Designing a minibinder against a Marinobacterium CoA-binding protein

The target is a CoA-binding domain-containing protein from an unclassified Marinobacterium.

Target sequence: MLDKILNAFRNSKWRGSSFIIVGIDFVEHQLAQALLERGGKIIAFIDDEPWSHKTEMLGAPLRYPSEIEALAQRHDVQAVVTFNQRAELLPDECIQQLSSMNIPTVQMDPNLSLEEQLNTISSTLASYEQK

Starting binder: SYPLSFPAVLALRAIYREAGGSPEATLEAVRDIYENGDLTDEEREQVRKMIKIFEELVEEENQ

Computed backbone of the complex, before any changes:
């Protein structure tokens, strides 16, 4: 009973929130999976290799870095998340344009626990809503 | 698009990079794995999708 109640609570926390995740490594997959399990949506994963754009992962397409702004605009994206090791895929110009659209970029420390990563996203979104 | 499992995404990326980022060399490698690999049915289906992905990519390069 307690586990079912906690799972029901956990599975609704991110309902209505959509994300772009930069990178296709284990840390990106793990975070995406956790967001999906909690009612969130993954609009796309970002990768720069040509083969990746013919496939999907976790039901979300893989897209080029050059598509981030258009995807963020079209899909009402709440945040773009990048881990430190893939920060090169998200250039400063893109970060600045996302910021002008009131869309935070979250540079995630991969050494954080999954719950700490989720809390980082929550805190960032709360900060942007107050602005 | 050709949905891949996460292990298949990682494997295809590794093969592509070890092939020097060559679509033709990658296609040759995934075809060899399909024909000669000791694969389960599920793994064989994933590799079949890898072949389709790279057949399209090679064709696009030749145009």
């Amino acid at each position: 009973m307690l586990d079912k109640i906690l799972n029901a609570f956990r599975n609704s926390k991110w309902r209505g929130s959509s994300f772009i995740i930069v990178g296709i490594d284990f840390v990106e997959h793990q975070l995406a999976q956790a967001l999906l399990e909690r009612g969130g949506k993954i609009i796309a994963f970002i990768d720069d290799e040509p083969w990746s754009h013919k496939t999907e992962m976790l039901g979300a397409p893989l897209r080029y870095p050059s598509e981030i702004e258009a995807l963020a605009q079209r899909h009402d994206v709440q945040a773009v998340v990048t881990f430190n090791q893939r920060a090169e895929l998200l250039p400063d110009e893109c970060i600045q344009q996302l910021s002008s659209m009131n869309i935070p970029t979250v540079q995630m420390d991969p050494n954080l626990s999954l719950e700490e990563q989720l809390n980082t996203i929550s805190s960032t979104l709360a900060s942007y809503e107050q602005k | 698009s050709y949905p891949l499992s996460f292990p298949a995404v990682l494997a295809l990326r590794a093969i592509y990079r070890e092939a020097g980022g060559s679509p033709e060399a990658t296609l040759e490698a995934v075809r060899d794995i399909y024909e000669n690999g000791d694969l389960t049915d599920e793994e064989r289906e994933q590799v079949r999708k890898m072949i389709k992905i790279f057949e399209e990519l090679v064709e696009e390069e030749n145009q």

All structures and binding effects described here are computed predictions, and none has been measured.

The first mutant combines F6Y and F54Y. Binder Phe6, in helix 1, rests against target Asp25, Phe26, His29 and Met57, while binder Phe54, in helix 3, meets target Trp51. What's the verdict on adding these hydroxyls?

Result: Unfavourable, with much weaker predicted binding. Tyr6 gains hydrogen bonds to the target backbone and Tyr54 still meets Trp51, so the contacts don't explain the loss. Burying a hydroxyl may cost more than it returns. The starting design remains the parent, the best so far, on which each mutant is built.

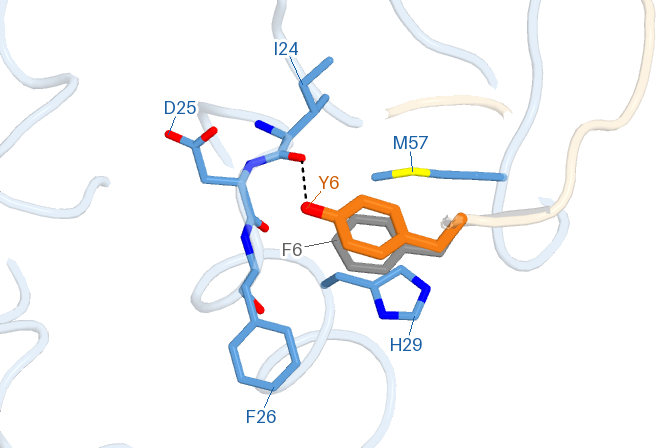
F6Y, with the old side chain gray, the new one orange, and target Ile24, Asp25, Phe26, His29 and Met57 blue. Dashes in these pictures mark polar contacts in a single prediction; the description keeps to bonds found in a majority of the models.

Binder Leu12 lies against target Trp51, and binder Glu18 has no lasting contact. How do L12I and E18A change binding?

Result: They boost predicted binding, and both enter the parent. Ile12 still touches Trp51. Its branching may fit the ring better, or alanine may favour helix 1, but the contacts cannot tell us.

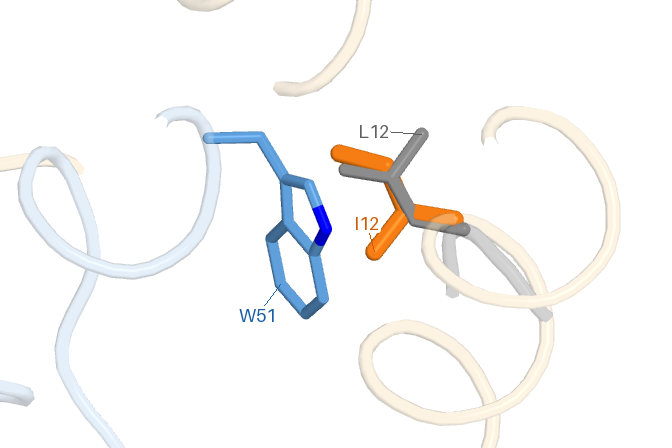
L12I beside target Trp51.

Now take L4Q, F6I, R13N and F54V. Besides the two phenylalanines, these replace binder Leu4, which pairs backbones with target Glu56, and binder Arg13, which forms a salt bridge with target Asp25 and leans on Trp51. Beneficial, detrimental or neutral?

Result: Strongly detrimental in the prediction, with no reliable binding position. Losing aromatic bulk and a salt bridge together probably removes too much.

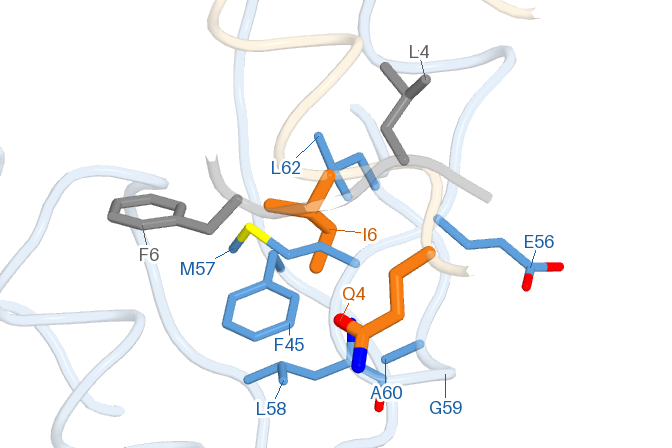
F6I and L4Q overlaid on the parent's pose, near target Glu56, Met57 and Leu58.

Binder Ser1 hydrogen-bonds to target Glu56, binder Ile12 and Ile53 touch target Trp51, and binder Glu60 pairs with target Lys54. How would you characterise S1K, I12W, I53G and E60W?

Result: Greatly impaired predicted binding, and the binder's placement is uncertain. Tryptophan at position 12 may crowd Trp51, while glycine strips away packing and may loosen helix 3.

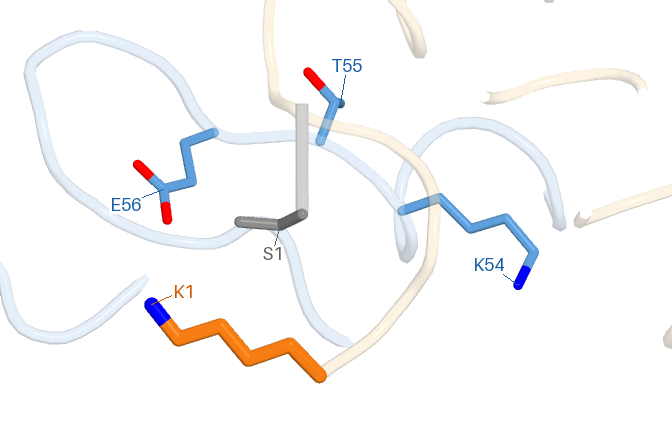
S1K overlaid on the parent's pose, near target Lys54, Thr55 and Glu56.

Binder Arg13 bridges to target Asp25, and binder Ile53 sits against target Trp51 and Lys54. What's the verdict on R13K with I53H?

Result: Unfavourable, with far weaker modelled binding and no dependable structure. Lysine keeps the charge but lacks arginine's flat end group, and histidine is more polar than isoleucine. Either could matter.

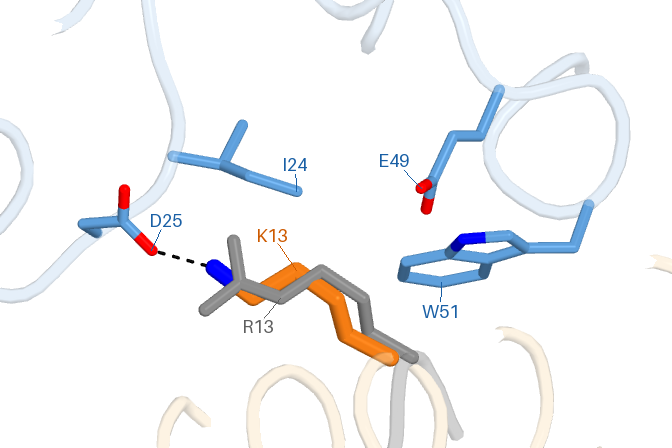
R13K with target Ile24, Asp25, Glu49 and Trp51.

F6Y and F54Y return, joined by V9P and L10I. Binder Val9 contacts target Met57, and binder Leu10 grazes target Ile24. What happens to binding?

Result: It erodes sharply in the prediction, leaving no trustworthy pose. The tyrosine pair already fares badly, and proline probably disturbs helix 1.

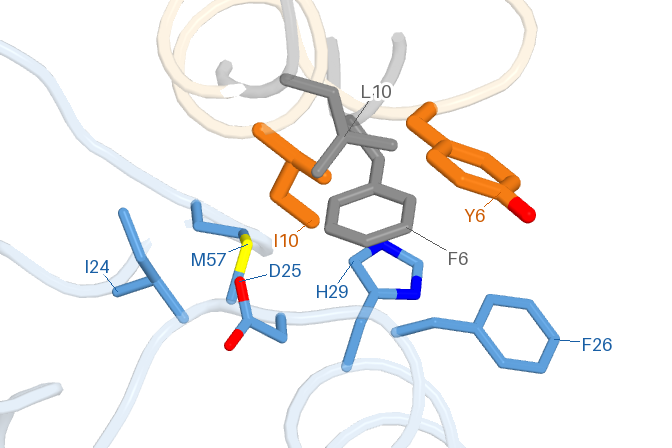
F6Y and L10I with target Ile24, Asp25, Phe26, His29 and Met57.

Binder Ser1 hydrogen-bonds to target Glu56, and binder Arg17 forms a salt bridge with target Glu49. Which label fits S1V with R17K?

Result: Detrimental, by a large predicted margin. Lys17 keeps the bridge, while Val1 keeps the packing but loses the hydrogen bond. The missing hydroxyl is a plausible cause, though lysine may contribute.

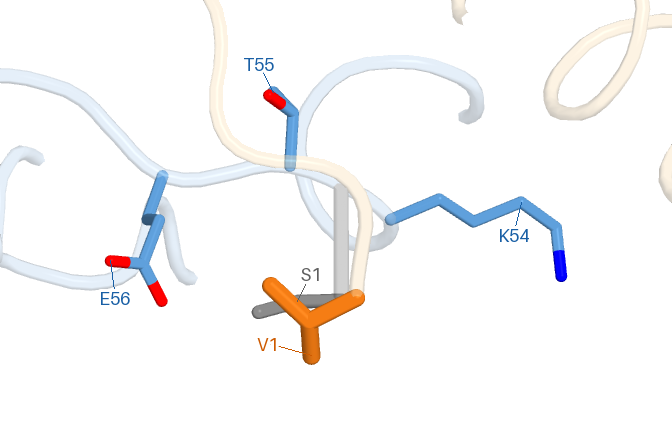
S1V with target Lys54, Thr55 and Glu56.

S1I and R13Q replace the binder's partners for target Glu56 and Asp25, respectively. How would you describe the outcome?

Result: Severely impaired computed binding. Ile1 adds contact with target Lys54 and Gln13 still touches Trp51, but the hydrogen bond and salt bridge are gone. Packing apparently cannot replace these polar links.

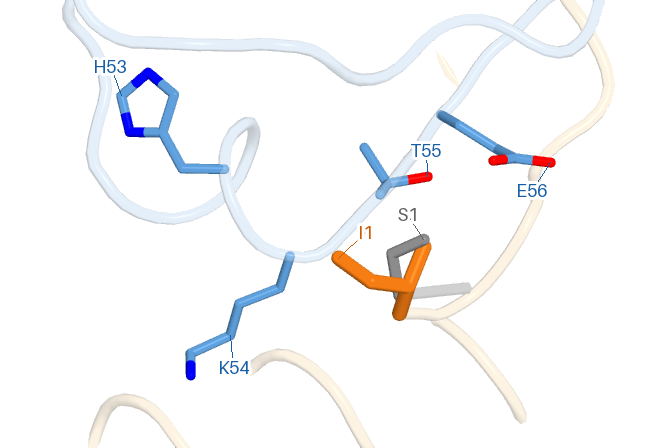
S1I with target His53, Lys54, Thr55 and Glu56.

Binder Tyr2 makes backbone hydrogen bonds along target Lys54, Thr55 and Glu56. What's the verdict on Y2H together with R13M, at the position facing target Asp25?

Result: Unfavourable, with much weaker binding expected. His2 loses the backbone bond to Glu56. Met13 touches target Ile24 and Trp51 but cannot pair with Asp25, and binder Arg17 loses its bridge to Glu49. This acidic patch seems to need positive partners.

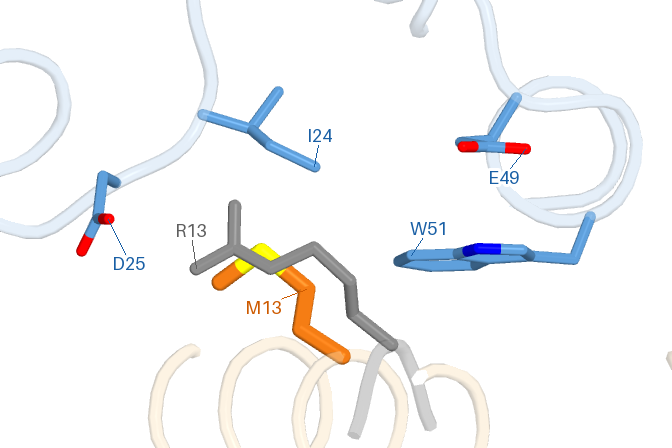
R13M with target Ile24, Asp25, Glu49 and Trp51.

Binder Pro3 only brushes target Thr55 and Glu56, while binder Val9 rests on target Met57. How do P3A and V9I change binding?

Result: They boost modelled binding, and both are carried forward. Ile9 reaches target Trp51 as well as Met57, although binder Tyr2 loses its bond to Thr55. The extra carbon may fill a hydrophobic gap, but Ala3 could share the credit.

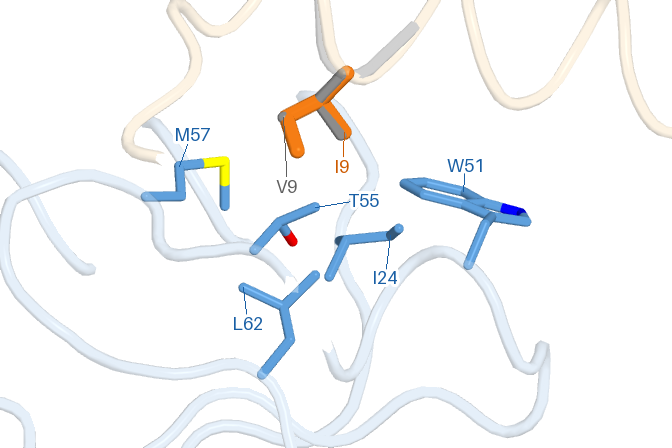
V9I with target Ile24, Trp51, Thr55, Met57 and Leu62.

Consider F6L, I12L, A14E and T40S. Binder Phe6 spans target Asp25, Phe26, His29 and Met57, binder Ile12 meets Trp51, and the other two positions make no regular contact. Beneficial, detrimental or neutral?

Result: Heavily detrimental, as predicted. Leu6 no longer reaches Asp25, and binder Leu57 loses target Pro50, though binder Ile9 picks up Ile24. Leucine may underfill the phenylalanine's site, but any of the four mutations could contribute.

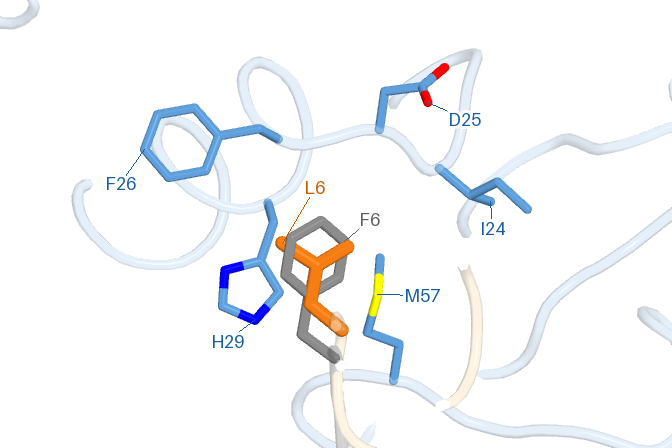
F6L with target Ile24, Asp25, Phe26, His29 and Met57.

Now F6L comes with I9V, which shortens the binder side chain touching target Trp51 and Met57. How would you characterise this pair?

Result: Impaired predicted binding. Val9 keeps those contacts and adds target Ile24, whereas Leu6 loses Asp25 and Met57. That points towards the missing ring.

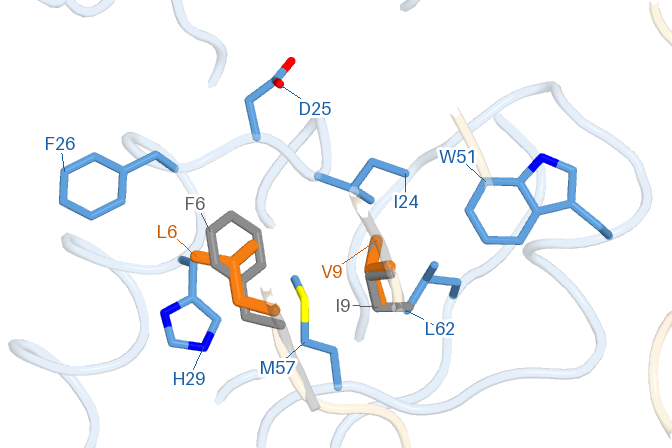
F6L and I9V with target Asp25, Phe26, His29, Trp51 and Met57.

Binder Tyr16 covers target Glu49, Pro50 and Trp51, and binder Glu60 pairs with target Lys54. What's the verdict on Y16F with E60V?

Result: Unfavourable, with weaker computed binding. Phe16 keeps the same neighbours, but Val60 loses hold of the target, making the lost salt bridge the likelier cause.

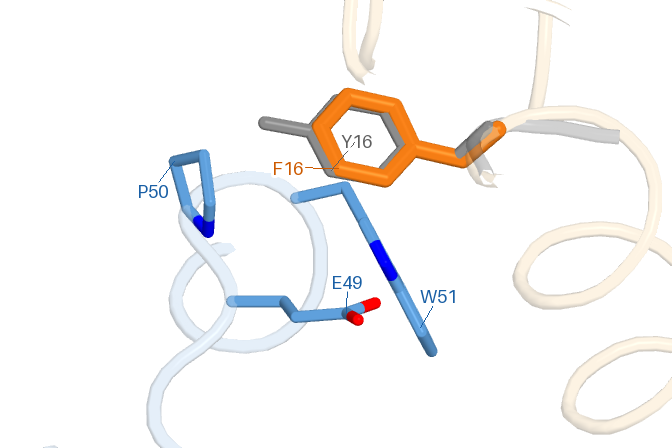
Y16F with target Glu49, Pro50 and Trp51.

Binder Leu4 lies on target Thr55 and pairs backbones with Glu56, while binder Ser5, Asp38 and Lys52 have no persistent target contact. What do L4F, S5N, D38P and K52L do?

Result: They boost predicted binding, and all four join the parent. The contacts are unchanged and offer no explanation. Phe4 may cover Thr55 more fully, or the others may steady the binder's fold.

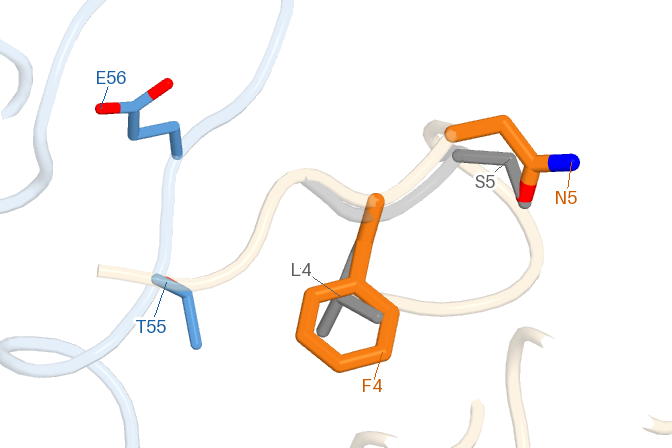
L4F and S5N with target Thr55 and Glu56.

Binder Ser1 hydrogen-bonds to target Glu56, and the binder's own Glu56 forms a salt bridge with target Lys54. Which label suits S1D with E56Q?

Result: Detrimental in the prediction. Asp1 gains a bridge to target Arg63 but brings negative charge beside target Glu56, and binder Gln56 only skims Lys54. Repulsion and the lost bridge probably outweigh the gain.

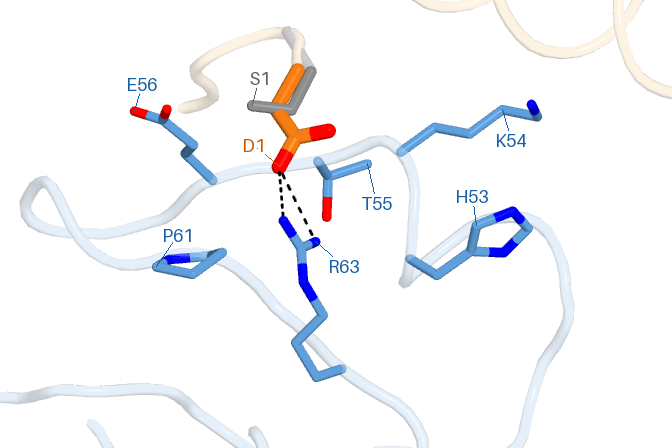
S1D with target Lys54, Thr55, Glu56 and Arg63.

F4L, F6L and I12L put leucines where the binder meets target Thr55, the Phe26 patch and Trp51, and A25K alters a helix 2 position with no stable contact. What outcome do you expect?

Result: Impaired modelled binding. Leu4 and Leu12 keep their partners, but Leu6 loses target Asp25 and Met57. Binder Ile9 trades Met57 for Ile24, and binder Leu57 leaves Pro50. Thinner coverage of this surface is a likely reason.

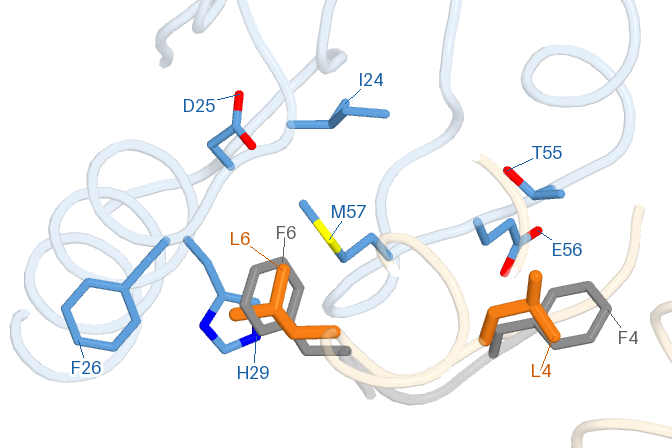
F6L and F4L with target Asp25, Phe26, His29, Thr55 and Met57.

Binder Ile9 touches target Trp51 and Met57, and binder Leu57 touches target Pro50, Trp51 and Lys54. What's the verdict on I9L and L57A alongside F6Y and F54Y?

Result: Unfavourable, with far weaker predicted binding and no settled placement. Alanine probably leaves a gap beside Trp51, though the tyrosine pair could be enough to explain the loss.

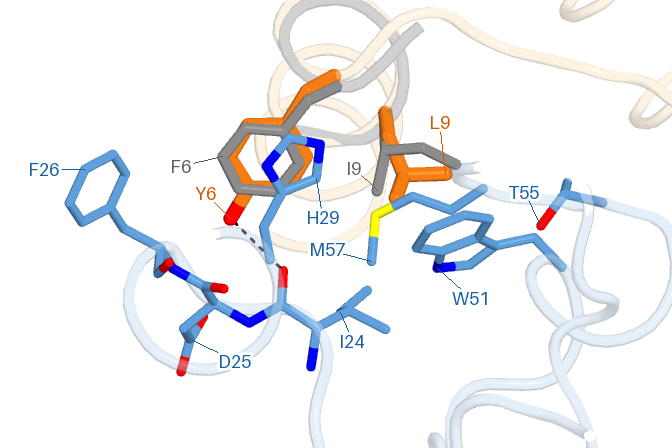
F6Y and I9L with target Asp25, Phe26, His29, Trp51 and Met57.

F6I and R13P change the two helix 1 residues that contact target Asp25. How does binding respond?

Result: Computed binding erodes greatly, and the complex cannot be modelled with confidence. Proline cannot form the salt bridge and probably kinks the helix, while isoleucine lacks the ring's breadth.

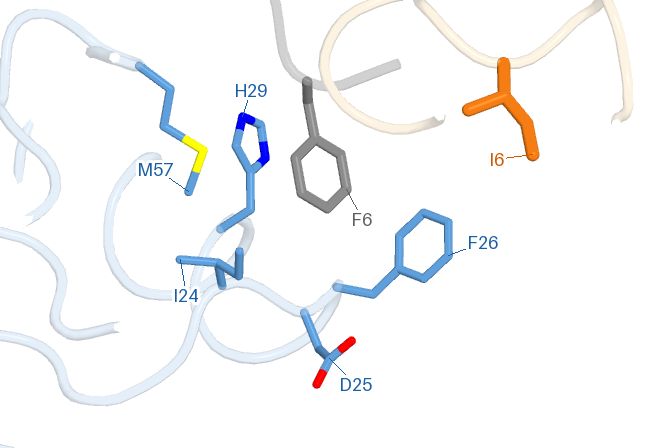
F6I overlaid on the parent's pose, near target Asp25, Phe26, His29 and Met57.

Binder Phe4, Phe6, Phe54 and Glu60 meet target Thr55, the Phe26 patch, Trp51 and Lys54, respectively. Are F4Y, F6E, F54R and E60L beneficial, detrimental or neutral?

Result: Strongly detrimental in the prediction, with no credible binding position. Charges probably suit these packed sites poorly, especially glutamate near target Asp25, and leucine cannot pair with Lys54.

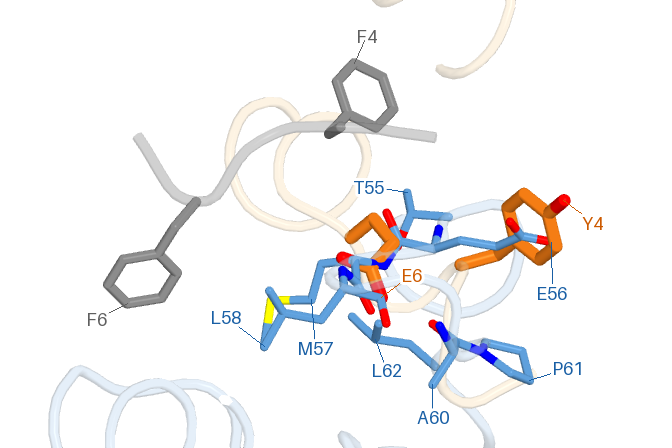
F6E and F4Y overlaid on the parent's pose, near target Thr55, Glu56 and Met57.

The best design overall carries P3A, L4F, S5N, V9I, L12I, E18A, D38P and K52L. It is predicted to bind far better than the start, with a confidently modelled interface.

Final binder: SYAFNFPAILAIRAIYRAAGGSPEATLEAVRDIYENGPLTDEEREQVRKMILIFEELVEEENQ

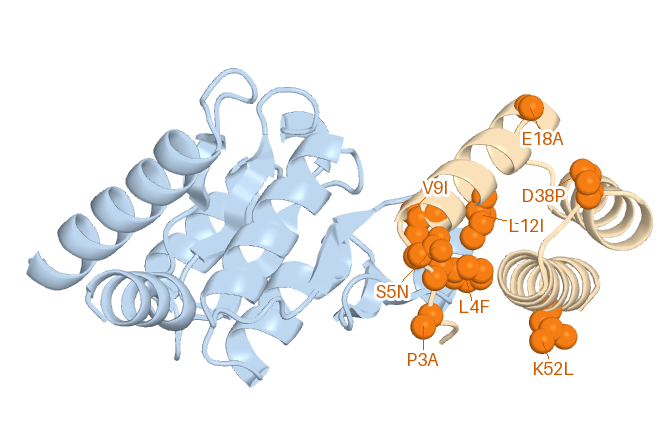
The final complex, with the target pale blue, the binder pale orange and side chains that differ from the start as orange spheres.

So what does this target want? The predictions favour a hydrophobic cradle for target Trp51, built from binder Ile9, Ile12, Tyr16, Ile53, Phe54 and Leu57, and a phenylalanine at binder position 6 against target Asp25, Phe26, His29 and Met57. They favour backbone pairing from binder Tyr2 and Phe4 along target Lys54 to Glu56, with a small hydrogen-bonding serine at position 1. Around this core they favour complementary charges: binder Arg13 and Arg17 for target Asp25 and Glu49, and binder Glu56 and Glu60 for target Lys54.

They disfavour mutants that replace binder Ser1, Phe6 or Arg13, put tyrosine at both 6 and 54, insert proline into helix 1, or remove an acidic partner of target Lys54. Since every mutant changes several residues, each single-position preference remains an inference.